# A nanobody against a Bacillus DUF4878 protein

Our target was a DUF4878 domain-containing protein from Bacillus, possibly a single domain of it.

Target sequence: MGKLSKKKYGVLTCMVFALGISGCGVEKKKEDENAKAKKEVEKVISDQVKAFNQKDTDAYMKTYSKDIFVYDAIKEENENLLDEYDVKITIDRMKVLSINDKYATIEAKTTAKNKDKSVEYTDNVVKTRFVLEKEKDKWVITSQGMLTAETLDGESLLKERTKKES

Starting nanobody: QVQLVESGGGLVQPGGSLRLSCAASGSFVSHSFMGWYRQAPGEQRESVASMKRKKTAKYADSVKGRFTISRDNAKNTVALQMNSLKPEDTAVYYCHALQRLGARFFLYWGQGTQVTVSS

Folding the sequences together gives this model.
Amino acid sequence: MGKLSKKKYGVLTCMVFALGISGCGVEKKKEDENAKAKKEVEKVISDQVKAFNQKDTDAYMKTYSKDIFVYDAIKEENENLLDEYDVKITIDRMKVLSINDKYATIEAKTTAKNKDKSVEYTDNVVKTRFVLEKEKDKWVITSQGMLTAETLDGESLLKERTKKES
Amino acid sequence: QVQLVESGGGLVQPGGSLRLSCAASGSFVSHSFMGWYRQAPGEQRESVASMKRKKTAKYADSVKGRFTISRDNAKNTVALQMNSLKPEDTAVYYCHALQRLGARFFLYWGQGTQVTVSS
């Protein structure tokens, strides 16, 4: 183990785990790039929630790809929602499920609470799965699907169509 | 847990017809937009036909008069009747939908169905 046992032990441990061709520098650089990409993806979701709460449609739309052909439909829907409701969304948690050079999948659990008691609204907790795509070094949302939707008391808000699917 | 499932693709001769169907499964509370887009090999995705809730259908210029979109809100389905098919209509066809729940909305895509128009 030599005269520099702590330093040599660290290097030897890395080489022992990386039998064959793998280098510790290459794996560490890849891990750093993945950690950076995860933070960037999480920031997109946080930016969307912030923009929604601030009623900033321009910032909200920056979280989507301009190349998705429903882009104008999403903008119109966001404007309609802001006209109909005054709701604050908070992020309870996020989890990046997968990430590579081009695509990412992230789940977010968020709570929506009504701020305008003159409008009927059921406060809810929703788990959403987002798909993001990297466009010119920027992560943008291309899909967002509802996984669960519940009242604050935990009652499901999902309408049952068939028993075998619930 | 909403899933969009396309069906009705296949091989057809020029001048023939196909009917595509897209069913939304799972719990579906509201949707403001349903439609179809397509992608041919080596080409960009193209909107084909769309239908907003309580609005008339919109079509790409290349399919006007040949394609008809229809919705069945009770069954949560959208269909695309494709008549007078041309080789240029060869592509993978994808269904899409926007769904609302109160102050939230969701965006879904199907897996696609292949349409091939050749003699």

The site lay between a helical stretch, carrying I74, E77 and L81, and strands carrying T110, N124, V126 and Q144. The nanobody reached it mainly through CDR3. Numbering is sequential along each chain, without antibody conventions.

All the structures and binding outcomes here were predicted computationally, and none was measured. Each mutant was compared with the template, the best design up to that point. Mutated residues always belong to the binder, and the residues they touch to the target.

## 1. G26D, V29F, R104V

We began in CDR1, where G26 and V29 grazed R161 and L157, and in CDR3, where R104 hydrogen-bonded to T110 and N124 and leaned on V126. This mutant ranked far lower, with no reliable placement. Valine cannot make those side-chain bonds, though the CDR1 mutations may also have mattered.

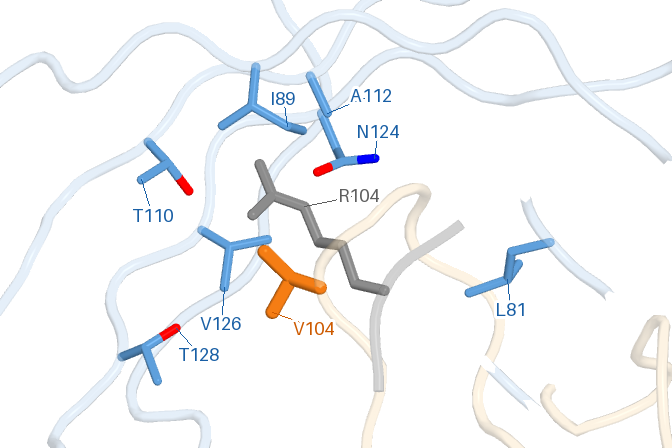
R104V near T110, N124 and V126, with the old side chain gray, the new orange and target residues blue. Dashes in these pictures mark polar contacts in a single prediction; the text goes by what most predictions agree on, which may be fewer bonds.

## 2. H96F, R104S, L107K

Alongside R104, this mutant changed two more CDR3 residues: H96, against F69 and V70, and L107, against I74, S143 and Q144. The predicted effect was strongly negative. The binder shifted, F96 made no lasting contact, and S104 bonded to T128 instead. K107 touched only V70 and lacked leucine's backbone bonds, so both anchors had probably slipped.

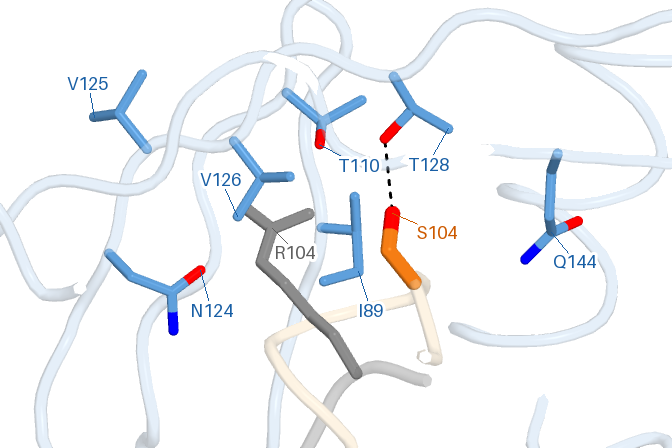
R104S near T110, N124 and T128.

## 3. S32N, F33Y, F106P

In CDR1, S32 hydrogen-bonded to E77 and F33 rested on V70 and A73. In CDR3, F106 covered V126, T128 and Q144 through M146. Binding was predicted to be much worse, and the model could not settle on a complex. Proline may have distorted the backbone running beside Q144.

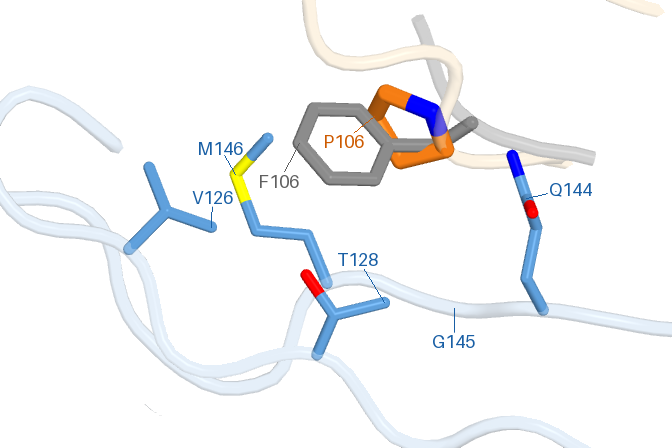
F106P near V126, T128 and M146.

## 4. S27I, Q99A, G102S

S27 lay against L158, while Q99 brushed M146 and G102 brushed L81, Y85 and Y121. The mutant was inferior by the score. S102 gained a backbone bond to Y121, but I27 left L158, A99 had no stable partner, and the binder's S32 lost E77. Those losses may have outweighed the gain.

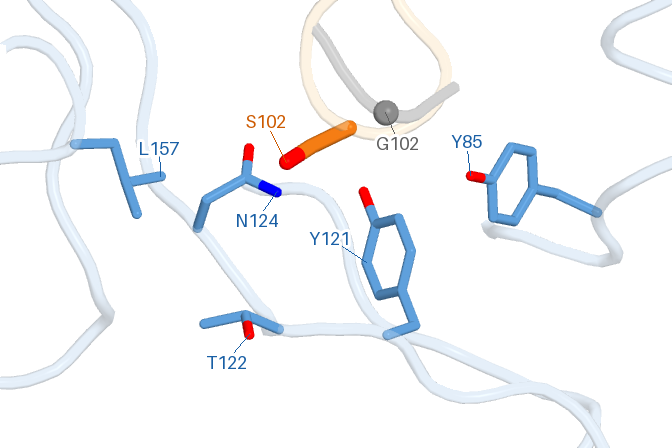
G102S near Y121 and N124.

## 5. S32G, R104A, F105M

S32 and R104 supplied hydrogen bonds, and F105 sat among Y60, Y64, I74, E77, N78 and L81. The modelled interaction got much weaker, leaving no trustworthy arrangement. Glycine and alanine removed polar side chains from both sides of the site, a plausible cause.

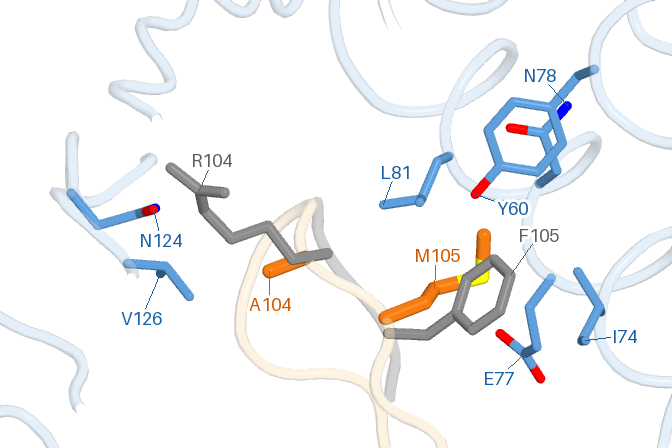
F105M and R104A near I74, L81 and N124.

## 6. R100T, F105M, F106T

Near the paired phenylalanines F105 and F106, R100 formed salt bridges with E77 and E84. This mutant ranked lower. The binder moved, T100 lost both bridges, and T106 lost V126 and T128. M105 kept much of its pocket, so the missing charge at 100 and ring at 106 were likelier culprits.

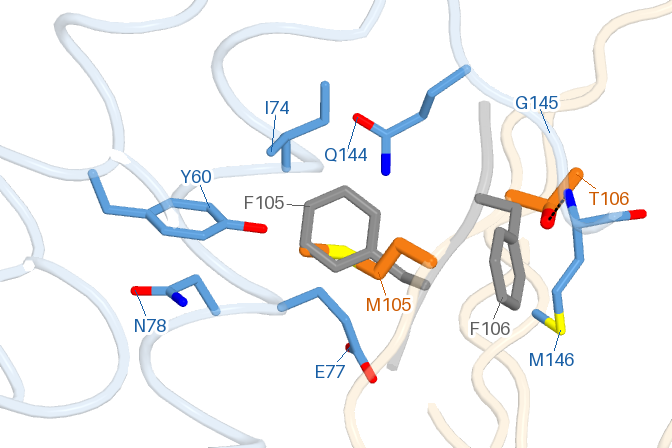
F105M and F106T near Y60, I74 and M146.

## 7. R100K, G102Y, R104S

Here the salt-bridging R100, the lightly touching G102 and the hydrogen-bonding R104 changed together. The mutant was far inferior by the score and had no dependable docking position. Lysine kept the charge, but serine was probably too short to span T110 and N124.

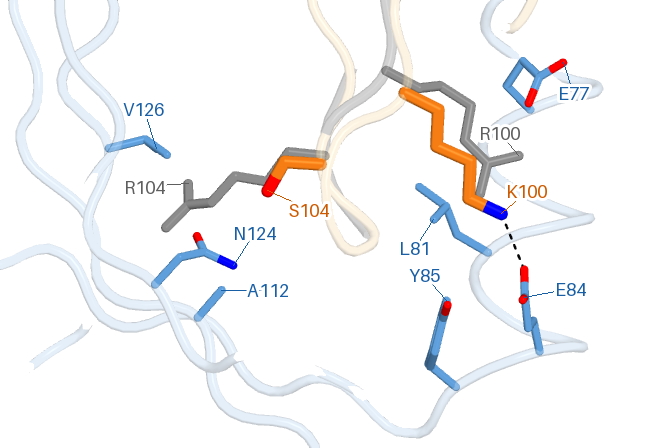
R100K and R104S near E77, E84 and N124.

## 8. R104L, F105L, F106I

These three neighbours bridged the site, R104 and F106 facing the strands and F105 the helices. The predicted effect was large and negative, with the complex left uncertain. Aliphatic side chains seemed unable to replace the polar bonds of R104 and the flat ring of F106.

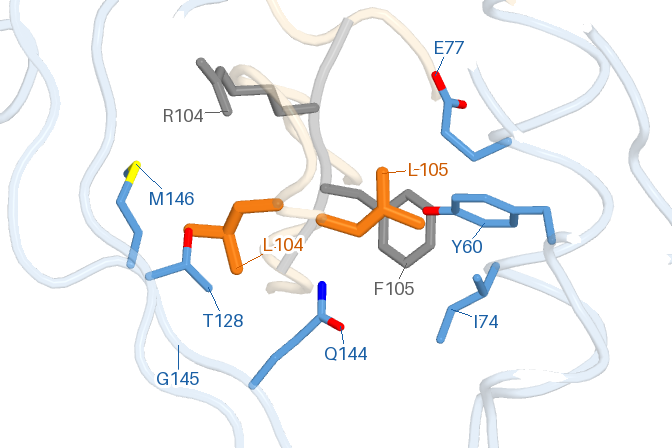
F105L and R104L near I74, T128 and Q144.

## 9. L101W, A103V, F106H

L101 skimmed V126, M146 and A149, A103 nestled against Y85, V87 and Y121, and F106 covered the strands. The mutant was predicted to bind worse. W101 and V103 both reached additional residues, but H106 hardly engaged, and the binder's S32 and Y108 lost hydrogen bonds. Extra bulk apparently could not compensate.

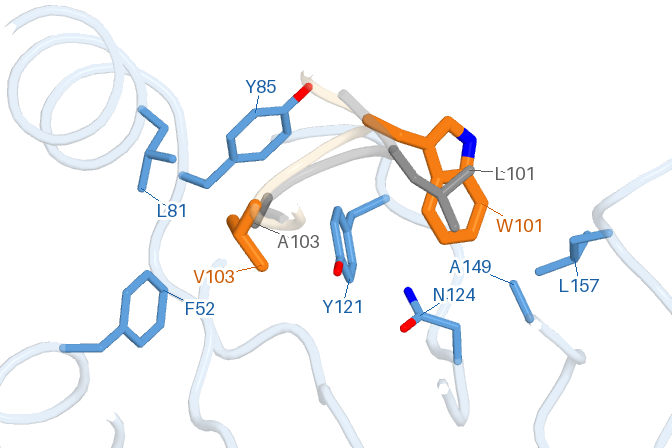
A103V and L101W near F52, Y121 and L157.

## 10. S32V, R100S, Y108F

S32 and R100 both held E77, while Y108, in CDR3, touched G145 and bonded to the M146 backbone. The modelled interaction got weaker. All three lost their polar contacts, and a new bridge from the binder's R53 to E77 seemingly fell short of replacing them.

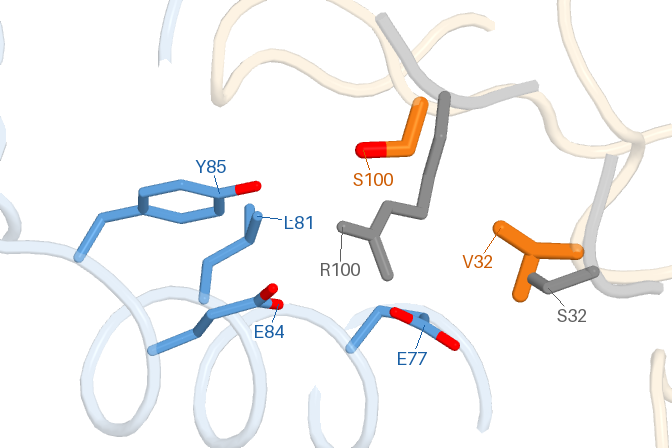
R100S and S32V near E77 and E84.

## 11. F28R, A103T, L107D

F28, in CDR1, grazed K159, A103 faced V87 and Y121, and L107 lay against I74. This one ranked lower. T103 reached F52, but the binder shifted and R28 found little to hold. D107 kept a backbone bond to Q144 yet lost I74, suggesting that charge suited this nonpolar spot poorly.

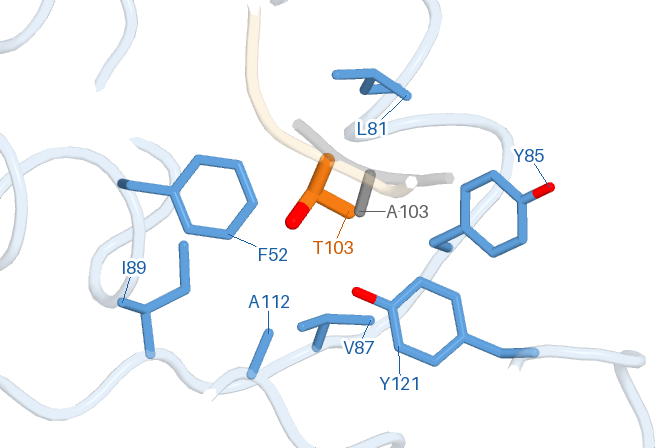
A103T near F52, V87 and Y121.

## 12. G26N, R100Y, F106L

G26 was peripheral, whereas R100 paired with two glutamates and F106 spread across the strands. Predicted binding was far worse, with no credible placement. Losing charge and ring together may explain it.

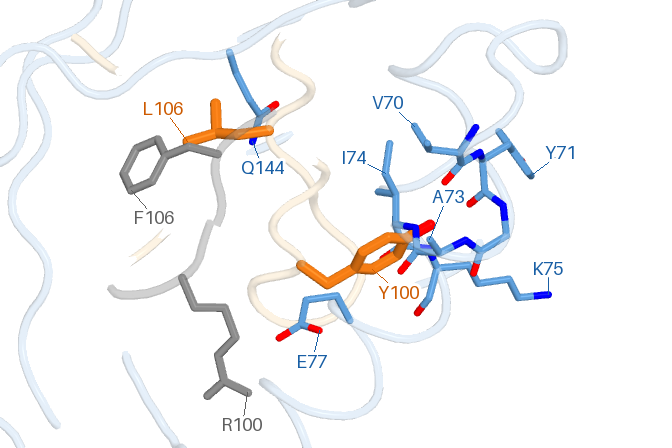
R100Y and F106L near E77 and Q144, with the mutant laid onto the template's pose.

## 13. S27D, Q99K, Y108T

S27 touched L158, Q99 brushed M146, and Y108 bonded to the M146 backbone. The predicted effect was negative. K99 settled against M146, but D27 only grazed K159, T108 disengaged, and the binder's L107 lost its bond to S143. A looser hold on that strand was a possible cause.

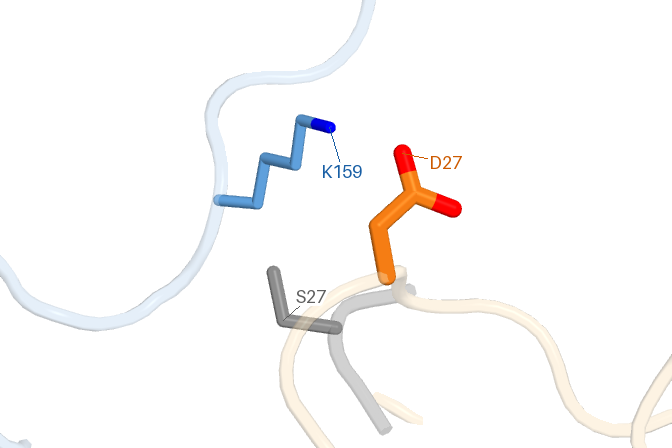
S27D near K159, with the old binder laid onto the new pose.

## 14. G102R, R104Y, L107W

G102 made only glancing contacts, R104 bonded to T110 and N124, and L107 met I74, S143 and Q144. The mutant was inferior by the score. Yet Y104 bonded to both partners, W107 added Y64, I68, V70 and T142, and R102 reached N124 and L157. Some contacts with E77 and Y85 disappeared, but these changes did not clearly explain the result.

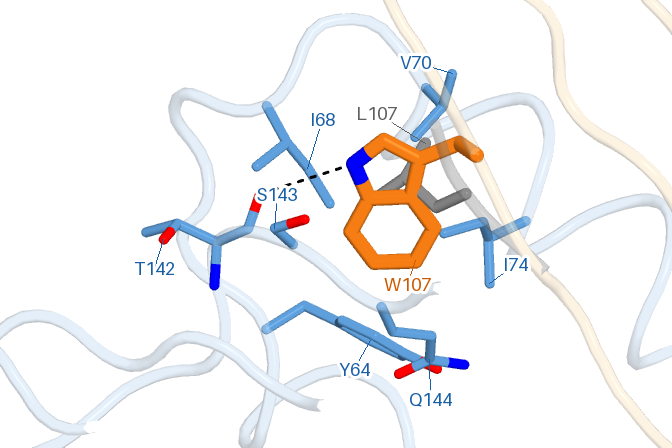
L107W near Y64, I68, V70 and I74.

## 15. R104Y, F105L, L107F

R104 held T110 and N124, F105 filled the helical pocket, and L107 lay between I74 and Q144. This mutant was predicted to bind better, and all three mutations entered the template. Y104 bonded to both partners and added I89 and A112. L105 gave up Y60 and Y64, while F107 gained Y64, I68, V70 and T142. Broader nonpolar contact with key bonds preserved probably helped, though no mutation was isolated.

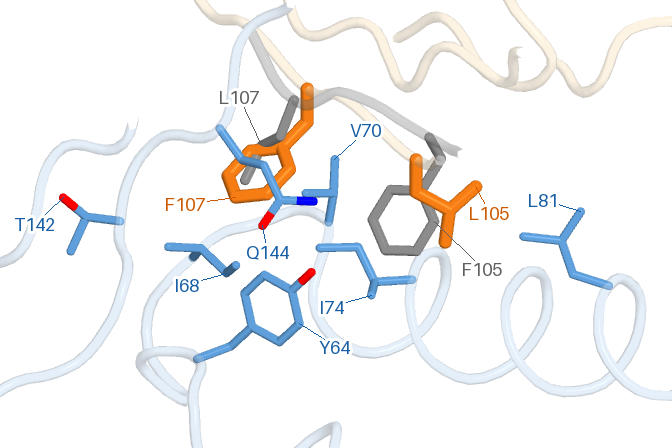
L107F and F105L near Y64, I74 and L81.

## 16. S32R, L101F, G102Y

In the new template, S32 only brushed E77, L101 rested on M146, and G102 skimmed Y121 and nearby residues. The ranking was essentially unchanged, so the template stayed. R32 formed a salt bridge with E77, F101 added A149, L157 and L158, and Y102 met Y121 and T122. Losing the backbone bond from the binder's A103 to Y121 may have offset those gains.

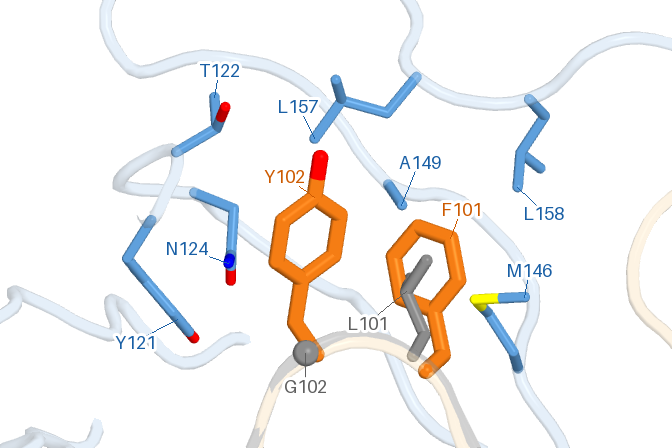
G102Y and L101F near Y121, M146 and L157.

## 17. S32R, F33L, L101F

Again S32 grazed E77 and L101 touched M146, while F33 lay on V70 and A73. The modelled interaction got stronger, and this became the template. R32 bridged to E77, F101 added A149 and L157, and L33 made little contact. The binder's F107 gained a backbone bond to S143, although Y108 lost its bond to M146. Charge pairing and wider coverage plausibly helped, but we could not separate introducing L33 from retaining G102.

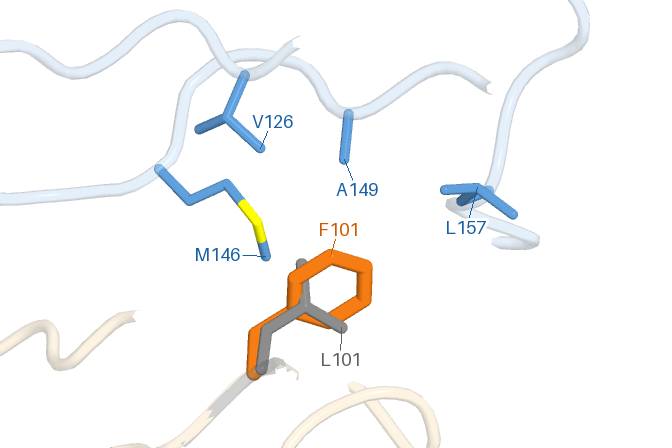
L101F near M146, A149 and L157.

## 18. R32N, A103S, Y108S

R32 paired with E77, A103 met V87 and Y121, and Y108 now only grazed S143 and Q144. The mutant ranked lower. S103 kept similar contacts and S108 remained marginal. N32 offered E77 only a neutral hydrogen bond, which may account for the drop.

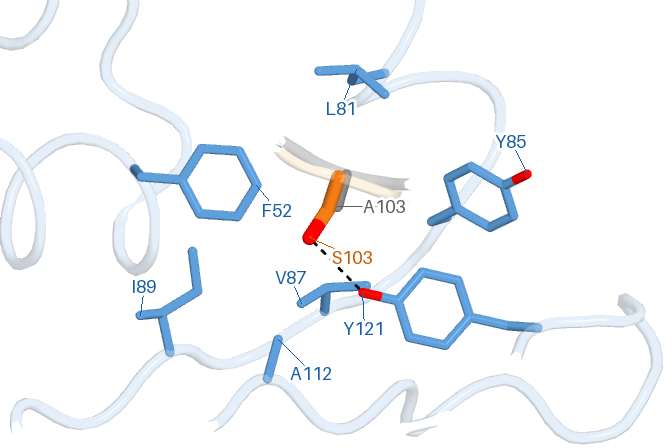
A103S near V87 and Y121.

## What this target wants

The best design was mutant 17, carrying S32R, F33L, L101F, R104Y, F105L and L107F, and its interface was predicted with confidence.

Final sequence: QVQLVESGGGLVQPGGSLRLSCAASGSFVSHRLMGWYRQAPGEQRESVASMKRKKTAKYADSVKGRFTISRDNAKNTVALQMNSLKPEDTAVYYCHALQRFGAYLFFYWGQGTQVTVSS

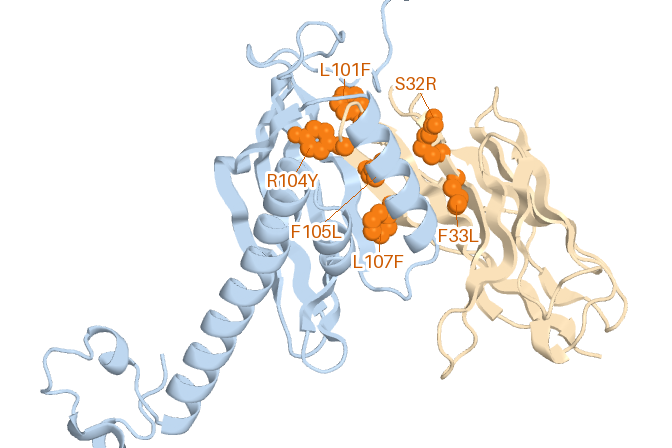
The final complex, target pale blue and binder pale orange, with side chains that differ from the start as orange spheres.

The predictions favored a CDR3 that bridged helices and strands. Binder position 104 wanted a long hydrogen-bonding side chain, arginine or tyrosine, reaching the target's T110 and N124. Positions 105 and 107 suited hydrophobic residues around the target's I74, best as leucine and phenylalanine, with backbone bonds to Q144. Phenylalanine at 101 and 106 covered the surface around M146, while arginines at 32 and 100 met the acidic helix at E77 and E84.

The predictions argued against short or purely aliphatic residues at 104, charge at 107, and replacing the binder's R100, A103, F106 or Y108. Because mutations always came in groups, these preferences remain inferences, and additional contacts alone did not guarantee a higher rank.